The surface we are looking at belongs to a DUF952 domain-containing protein from Cyanophyceae. A nanobody covers a patch made of helices, neighbouring strands and the target's C-terminal tail.

Here is the target: MALIFHIAERSQWQAAEADGVYQHPSLQTEGFIHCSTAEQVVWVANSFFRGQQGLVLLGIDSEQLGETLRYDEVEGVGAFPHVYGPIACDAVVQVLQFEPDADGTFALPSEVLSFEF

And here is the starting nanobody: QVQLQESGGGLVQAGGSLRLSCAASGRTDSIAISGWFRQAPGKEREFVAAILSIDGSTYDADSVKGRFAISRDNAKNTVYLQMNSLKPEDTAVYYCAAKTYEVSGGRQESKSYWGQGTQVTVSS

Backbone model:
Amino acid sequence: MALIFHIAERSQWQAAEADGVYQHPSLQTEGFIHCSTAEQVVWVANSFFRGQQGLVLLGIDSEQLGETLRYDEVEGVGAFPHVYGPIACDAVVQVLQFEPDADGTFALPSEVLSFEF
Amino acid sequence: QVQLQESGGGLVQAGGSLRLSCAASGRTDSIAISGWFRQAPGKEREFVAAILSIDGSTYDADSVKGRFAISRDNAKNTVYLQMNSLKPEDTAVYYCAAKTYEVSGGRQESKSYWGQGTQVTVSS
Repeated sequence: MALIFHIAERSQWQAAEADGVYQHPSLQTEGFIHCSTAEQVVWVANSFFRGQQGLVLLGIDSEQLGETLRYDEVEGVGAFPHVYGPIACDAVVQVLQFEPDADGTFALPSEVLSFEF
Repeated sequence: QVQLQESGGGLVQAGGSLRLSCAASGRTDSIAISGWFRQAPGKEREFVAAILSIDGSTYDADSVKGRFAISRDNAKNTVYLQMNSLKPEDTAVYYCAAKTYEVSGGRQESKSYWGQGTQVTVSS
């Protein structure tokens, strides 16, 4: 099982659990949901989510995503997993609290590292 | 392919120190995350510490925070675990692990590699 990760608002995840499917506004605006590998998560969090409360980190079984998952090269940054469609909640195998430290920066939850190997 | 070889285990008295080494060979430039795990008899394997290749940031399990430190020597392709203030409950087989990622044709292949383990025994 190879995991990819998505930083979500807790309320959006809770709503998705009721529907069985997670959708993000980026599907409408960009055509895909932004995800990260384990080593990319903290860079994304500190670049775009610094200081934000009420987040969860979703661990997604990439093998359940099929053809919707692509790793797209972002020049100067690297290849990122993008999901071109909604994510079935059954594919989400981890839901972790993801809150910033007092200085507004994020660190990986140790559960991510435990499961990554 | 990546091969990992641990060394530095042994018998030590409580309160003592050991440094474990993990020498990596093969496609070592592809290693994204290096880590240490341990397994005591009759228990599940547990995370101890990790270091990210991208920025050298380190992460420690709560049970060892402040006592153990992971580090890396890139010139030697070696990752270390410095273990201080050892307790009998630290007795376990310690495993080095490495995670690689490779992207081709829009798909990612990820692989985990494990060493054979090194025994650490802490006597009271």

Everything here is computed rather than measured, so read each binding effect as a prediction drawn from modelled structures. Numbering runs sequentially along each chain, without an antibody scheme. Replacements are always in the binder, and each trial builds on the current lead, initially the starting nanobody.

## Trial 1

We begin with Y59W in CDR2 and S110V in CDR3, and the predicted complex weakens sharply. Binder Y59 lies against target A107, L108 and L113, while binder S110 only grazes target A2. The variant has no reliable modelled placement, so we cannot say which replacement hurts.

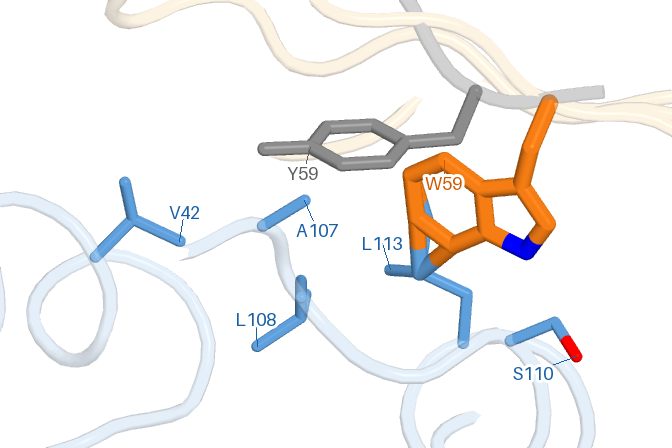
Y59W is shown near target A107, L108 and L113, with the old side chain gray, the new one orange and target residues blue. These views use one predicted model apiece and draw its polar contacts as dashes; the description keeps to bonds found in a majority of the models.

## Trial 2

A50V in CDR2, with A97L and Q108F in CDR3, is predicted to be very unfavorable for binding. The alanines rest against target L113 and F117, respectively, and binder Q108 hydrogen-bonds to target Y71. Larger side chains may crowd the alanine sites, but no dependable structure emerges to check.

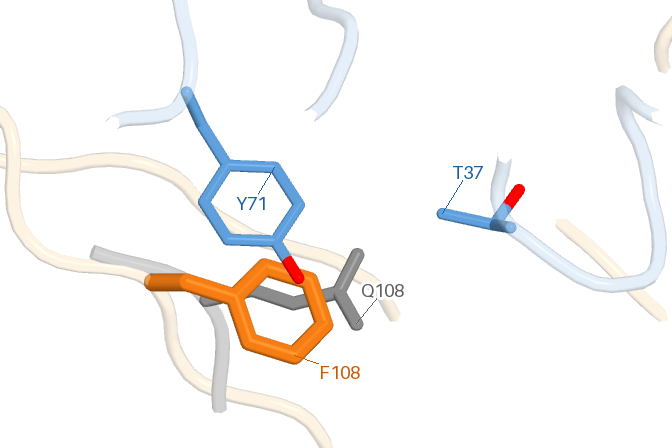
Q108F is shown with target T37 and Y71.

## Trial 3

For G35V in CDR1, with Y101F and G106L in CDR3, predicted affinity declines from the current lead. Binder G35 brushes target F117, Y101 hydrogen-bonds to target E116, and G106 pairs backbones with target Y71. Phenylalanine lacks tyrosine's hydroxyl, a plausible cost, although the new arrangement is too uncertain to read.

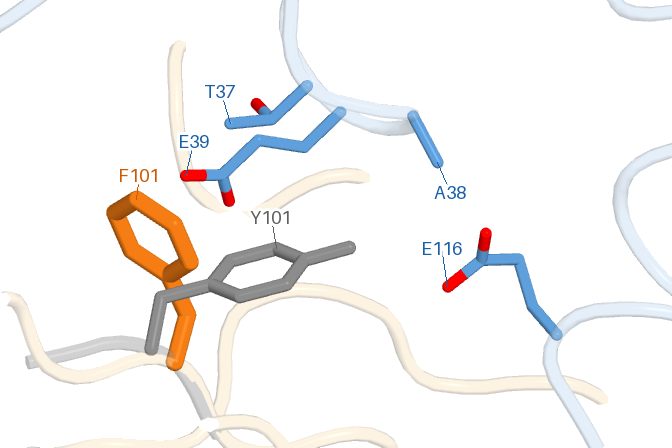
Y101F is shown with target T37, E39 and E116.

## Trial 4

Predicted affinity following G106D and Q108S, both in CDR3, turns out higher. Binder D106 keeps the backbone bond to target Y71 and adds a salt bridge to target R70. Binder S108 still touches Y71 without glutamine's hydrogen bond, while binder V103 loses touch with it. The charge pair may explain the gain, but the replacements arrive together. We carry both forward.

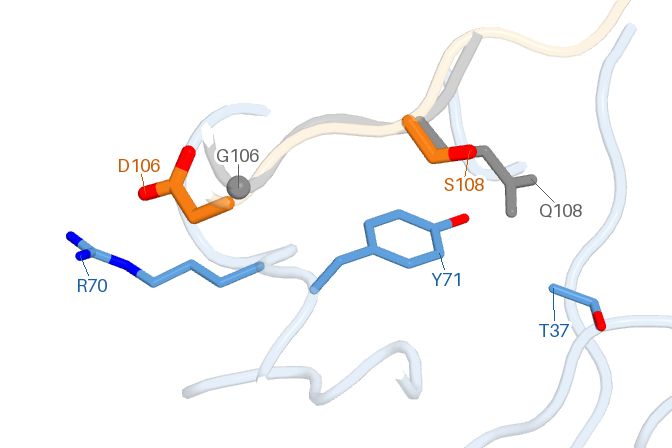
G106D and Q108S are shown with target R70 and Y71.

## Trial 5

Against the target, the variant with G35R in CDR1 and K99Q in CDR3 is predicted to perform far worse than the current lead. Binder K99 contacts target E116 and F117 and hydrogen-bonds to the E116 backbone. Glutamine removes a positive charge beside that acid, and arginine may not fit where glycine sits. Without a trustworthy placement, both explanations remain guesses.

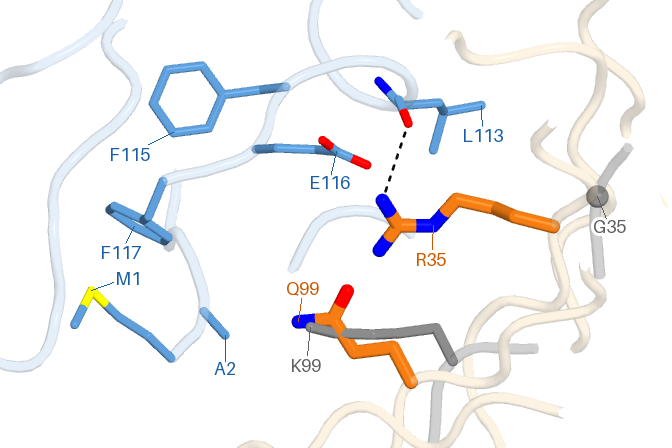
K99Q and G35R are shown near target L113, E116 and F117.

## Trial 6

Next comes A50I with R107W in CDR3, and modelled binding is weaker. Binder I50 still meets target L113, but W107 loses arginine's hydrogen bond to the target L69 backbone and only skims Y71. Despite gains elsewhere, binder F37 and F47 leave target S114, and binder Y59 leaves L113. Perhaps the extra bulk shifts that face.

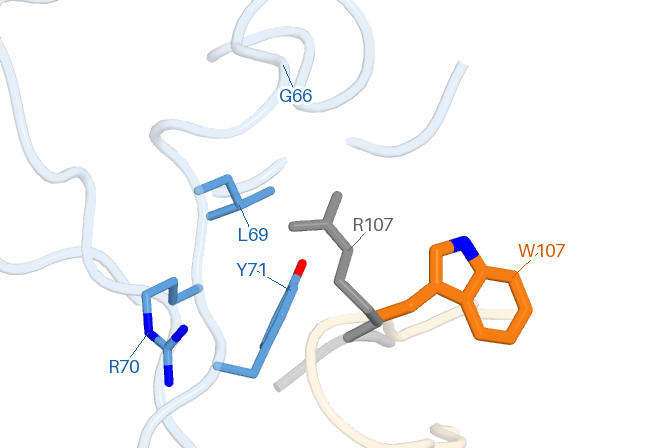
R107W is shown with target L69, R70 and Y71.

## Trial 7

With I54S in CDR2, plus the reversions D106G and S108Q, the predicted complex weakens greatly. Binder position 54 hardly reaches target E39 either way. G106 loses both the salt bridge to target R70 and the backbone bond to Y71, though Q108 still touches Y71. Binder V103 and R107 also lose contacts, suggesting that this stretch of CDR3 loosens.

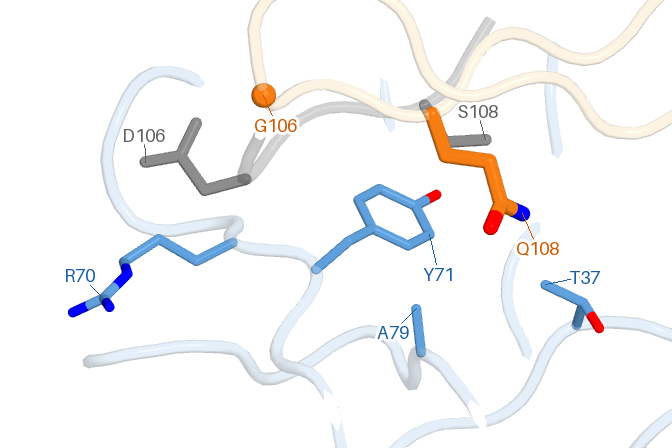
D106G and S108Q are shown with target R70, Y71 and A79.

## Trial 8

A97F, S108L and S110L, all in CDR3, are predicted to be strongly unfavorable. Large hydrophobic groups replace small ones beside target F117, Y71 and A2, respectively. Crowding is plausible, but the variant cannot be positioned with confidence.

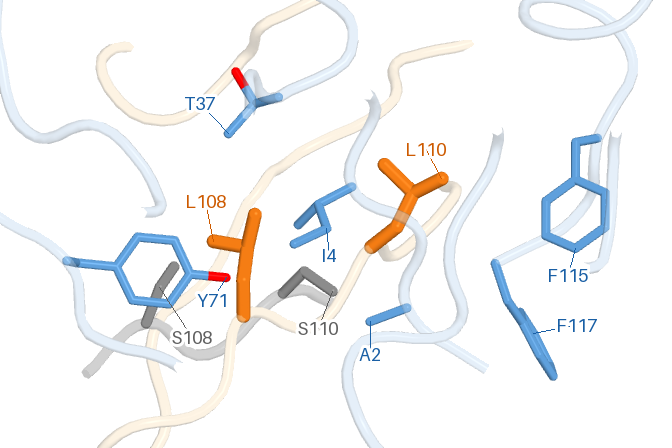
S108L and S110L are shown near target A2, Y71 and F117.

## Trial 9

For L52I in CDR2, with Y101R and D106G, predicted affinity improves greatly over the current lead. Binder R101 keeps tyrosine's contacts with target T37 and E39, and trades a hydrogen bond to E116 for salt bridges to both E39 and E116. A long, positive side chain suits these neighbouring acids.

Binder position 52 moves from grazing target L113 to resting against E39. G106 gives up the salt bridge to target R70 but keeps its backbone bond to Y71, so that bridge looks dispensable here. Arginine is the likeliest contributor, though it is not tested alone. All three replacements go forward.

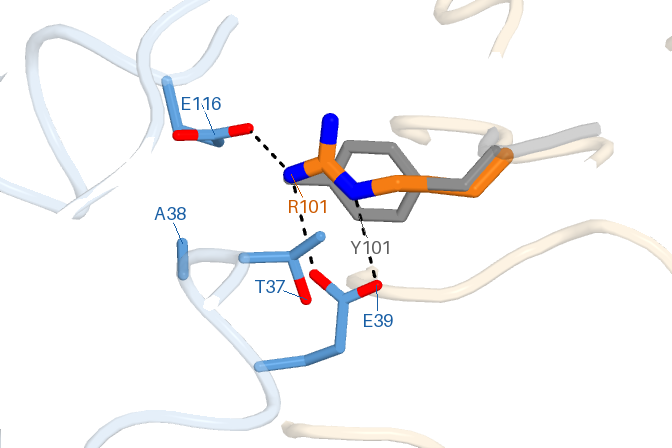
Y101R is shown with target T37, E39 and E116.

## Trial 10

Following Y59W and R101F, predicted affinity turns out much lower. Binder W59 keeps tyrosine's contacts and adds target V42. F101 touches target T37 and Y71 but loses the salt bridges to E39 and E116. The added hydrophobic contact apparently cannot compensate, and tryptophan may carry its own cost.

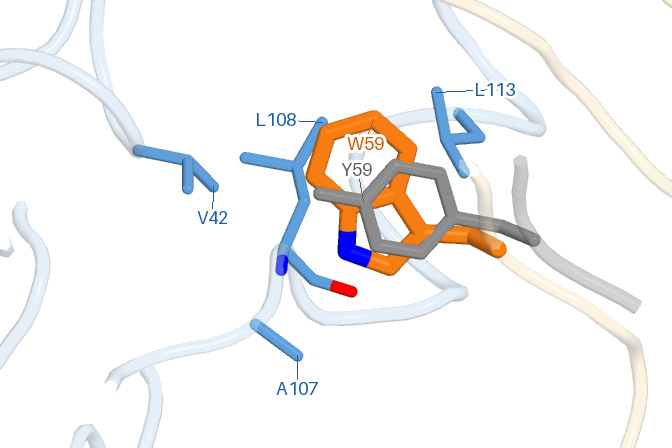
Y59W is shown with target V42, A107, L108 and L113.

## Trial 11

The variant with I33E in CDR1 and S112T in CDR3 is predicted to perform worse than the current lead. Binder I33 spans target E39, L113, E116 and F117. Glutamate loses L113 and brings negative charge close to both acids, which probably repel it. Binder position 112 contacts target F117 as either serine or threonine.

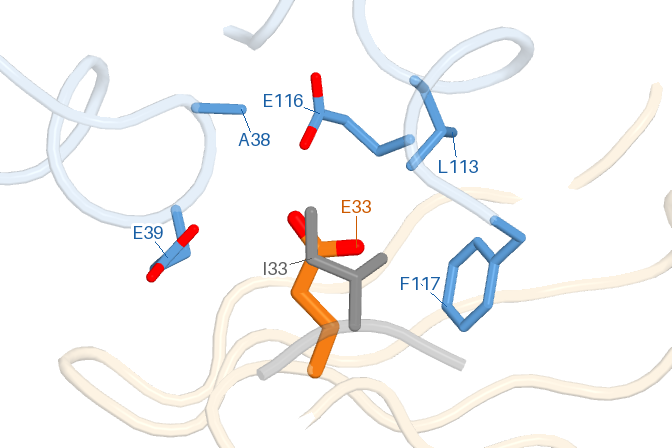
I33E is shown with target E39, L113, E116 and F117.

## Trial 12

Now take I54T with R101E, whose modelled binding is far weaker. Binder I54 contacts target E39 in the current lead, whereas threonine scarcely reaches it. E101 loses arginine's salt bridges and merely brushes target T37 and Y71. The charge reversal probably drives it away from the acids.

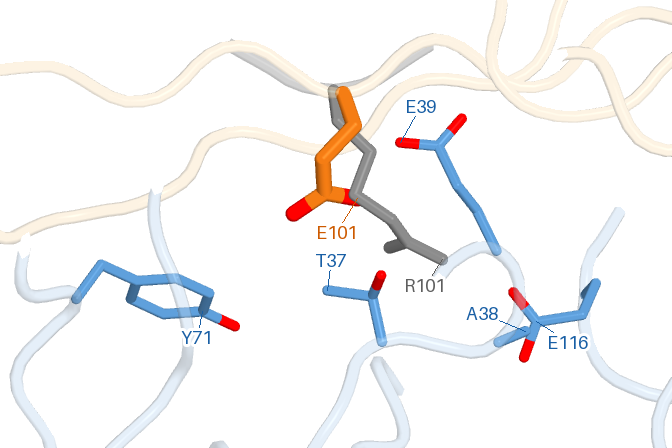
R101E is shown with target T37, E39, Y71 and E116.

## Trial 13

With G35V and I52H, the predicted complex weakens markedly. Binder V35 makes fuller contact with target F117 than glycine does, and H52 keeps isoleucine's contact with target E39. Those contacts do not explain the drop. Binder F37 and F47 do lose target S114, hinting at a shift nearby.

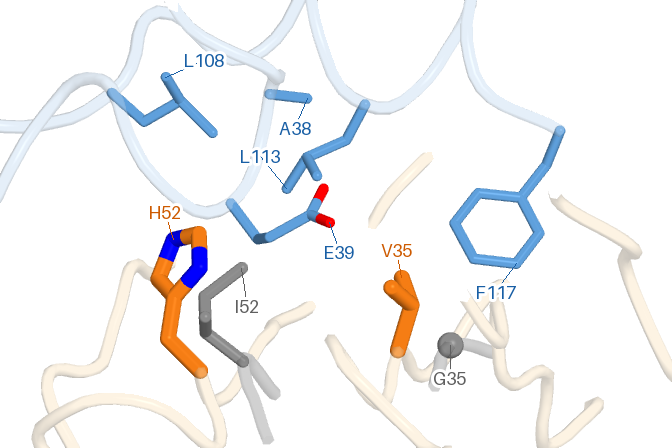
I52H and G35V are shown with target E39, L113 and F117.

## Trial 14

I33F with R107N is predicted to be unfavorable for binding. Binder F33 retains target E39, E116 and F117 but loses L113, as does binder A50. Binder position 107 only skims target Y71 before and after. The ring may fit this junction less well than isoleucine.

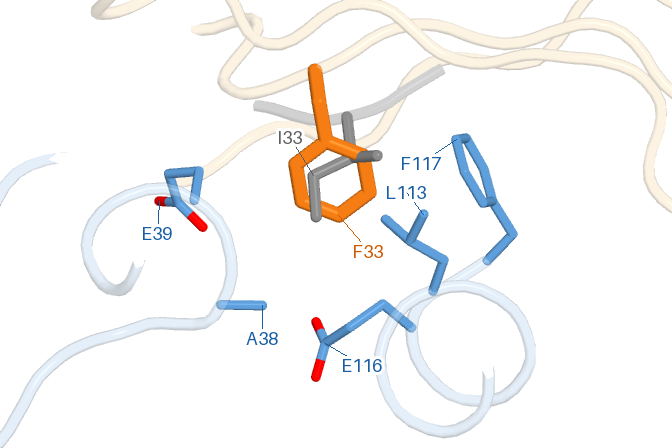
I33F is shown with target E39, L113, E116 and F117.

## Trial 15

For A32Y in CDR1, with S108A and S112N, predicted affinity falls steeply. Binder Y32 keeps alanine's contact with target E39 and adds a hydrogen bond to E116, while A108 and N112 still touch target Y71 and F117, respectively. However, binder I33 and R101 lose their close packing with E39, so tyrosine may be displacing useful neighbours.

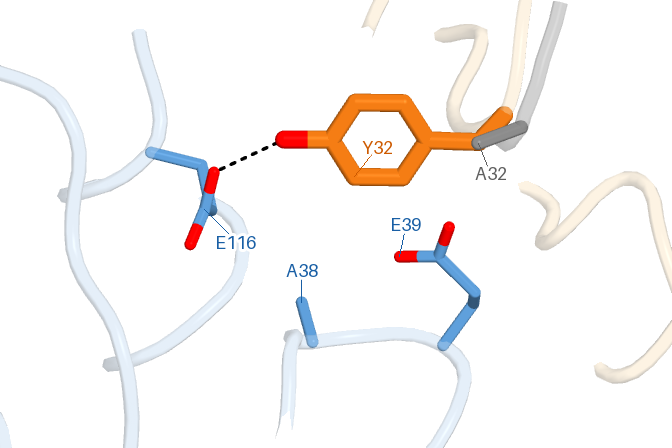
A32Y is shown with target A38, E39 and E116.

## What this target wants

The best design comes from trial 9. It carries L52I, Y101R and Q108S, has a confidently modelled interface, and is predicted to bind far better than the starting nanobody.

Here is its sequence: QVQLQESGGGLVQAGGSLRLSCAASGRTDSIAISGWFRQAPGKEREFVAAIISIDGSTYDADSVKGRFAISRDNAKNTVYLQMNSLKPEDTAVYYCAAKTREVSGGRSESKSYWGQGTQVTVSS

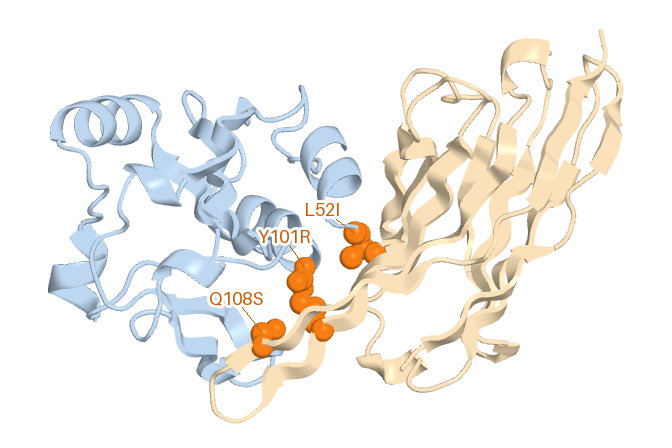
The whole final complex is shown with the target pale blue, the binder pale orange and side chains differing from the start as orange spheres.

The predictions favor positive charge facing target E39 and E116, with arginine at binder position 101 and K99 retained nearby. Around target L113 and F117, they favor keeping the binder's I33, Y59 and framework aromatics F37, F47 and W114, alongside small residues at 32, 35, 50 and 97. At target Y71, they favor a backbone hydrogen bond from binder position 106, with serine at 108.

They argue against acids at binder positions 33 and 101, and against enlarging those small residues just to gain contact. Since every trial combines replacements, these preferences remain inferences about individual positions.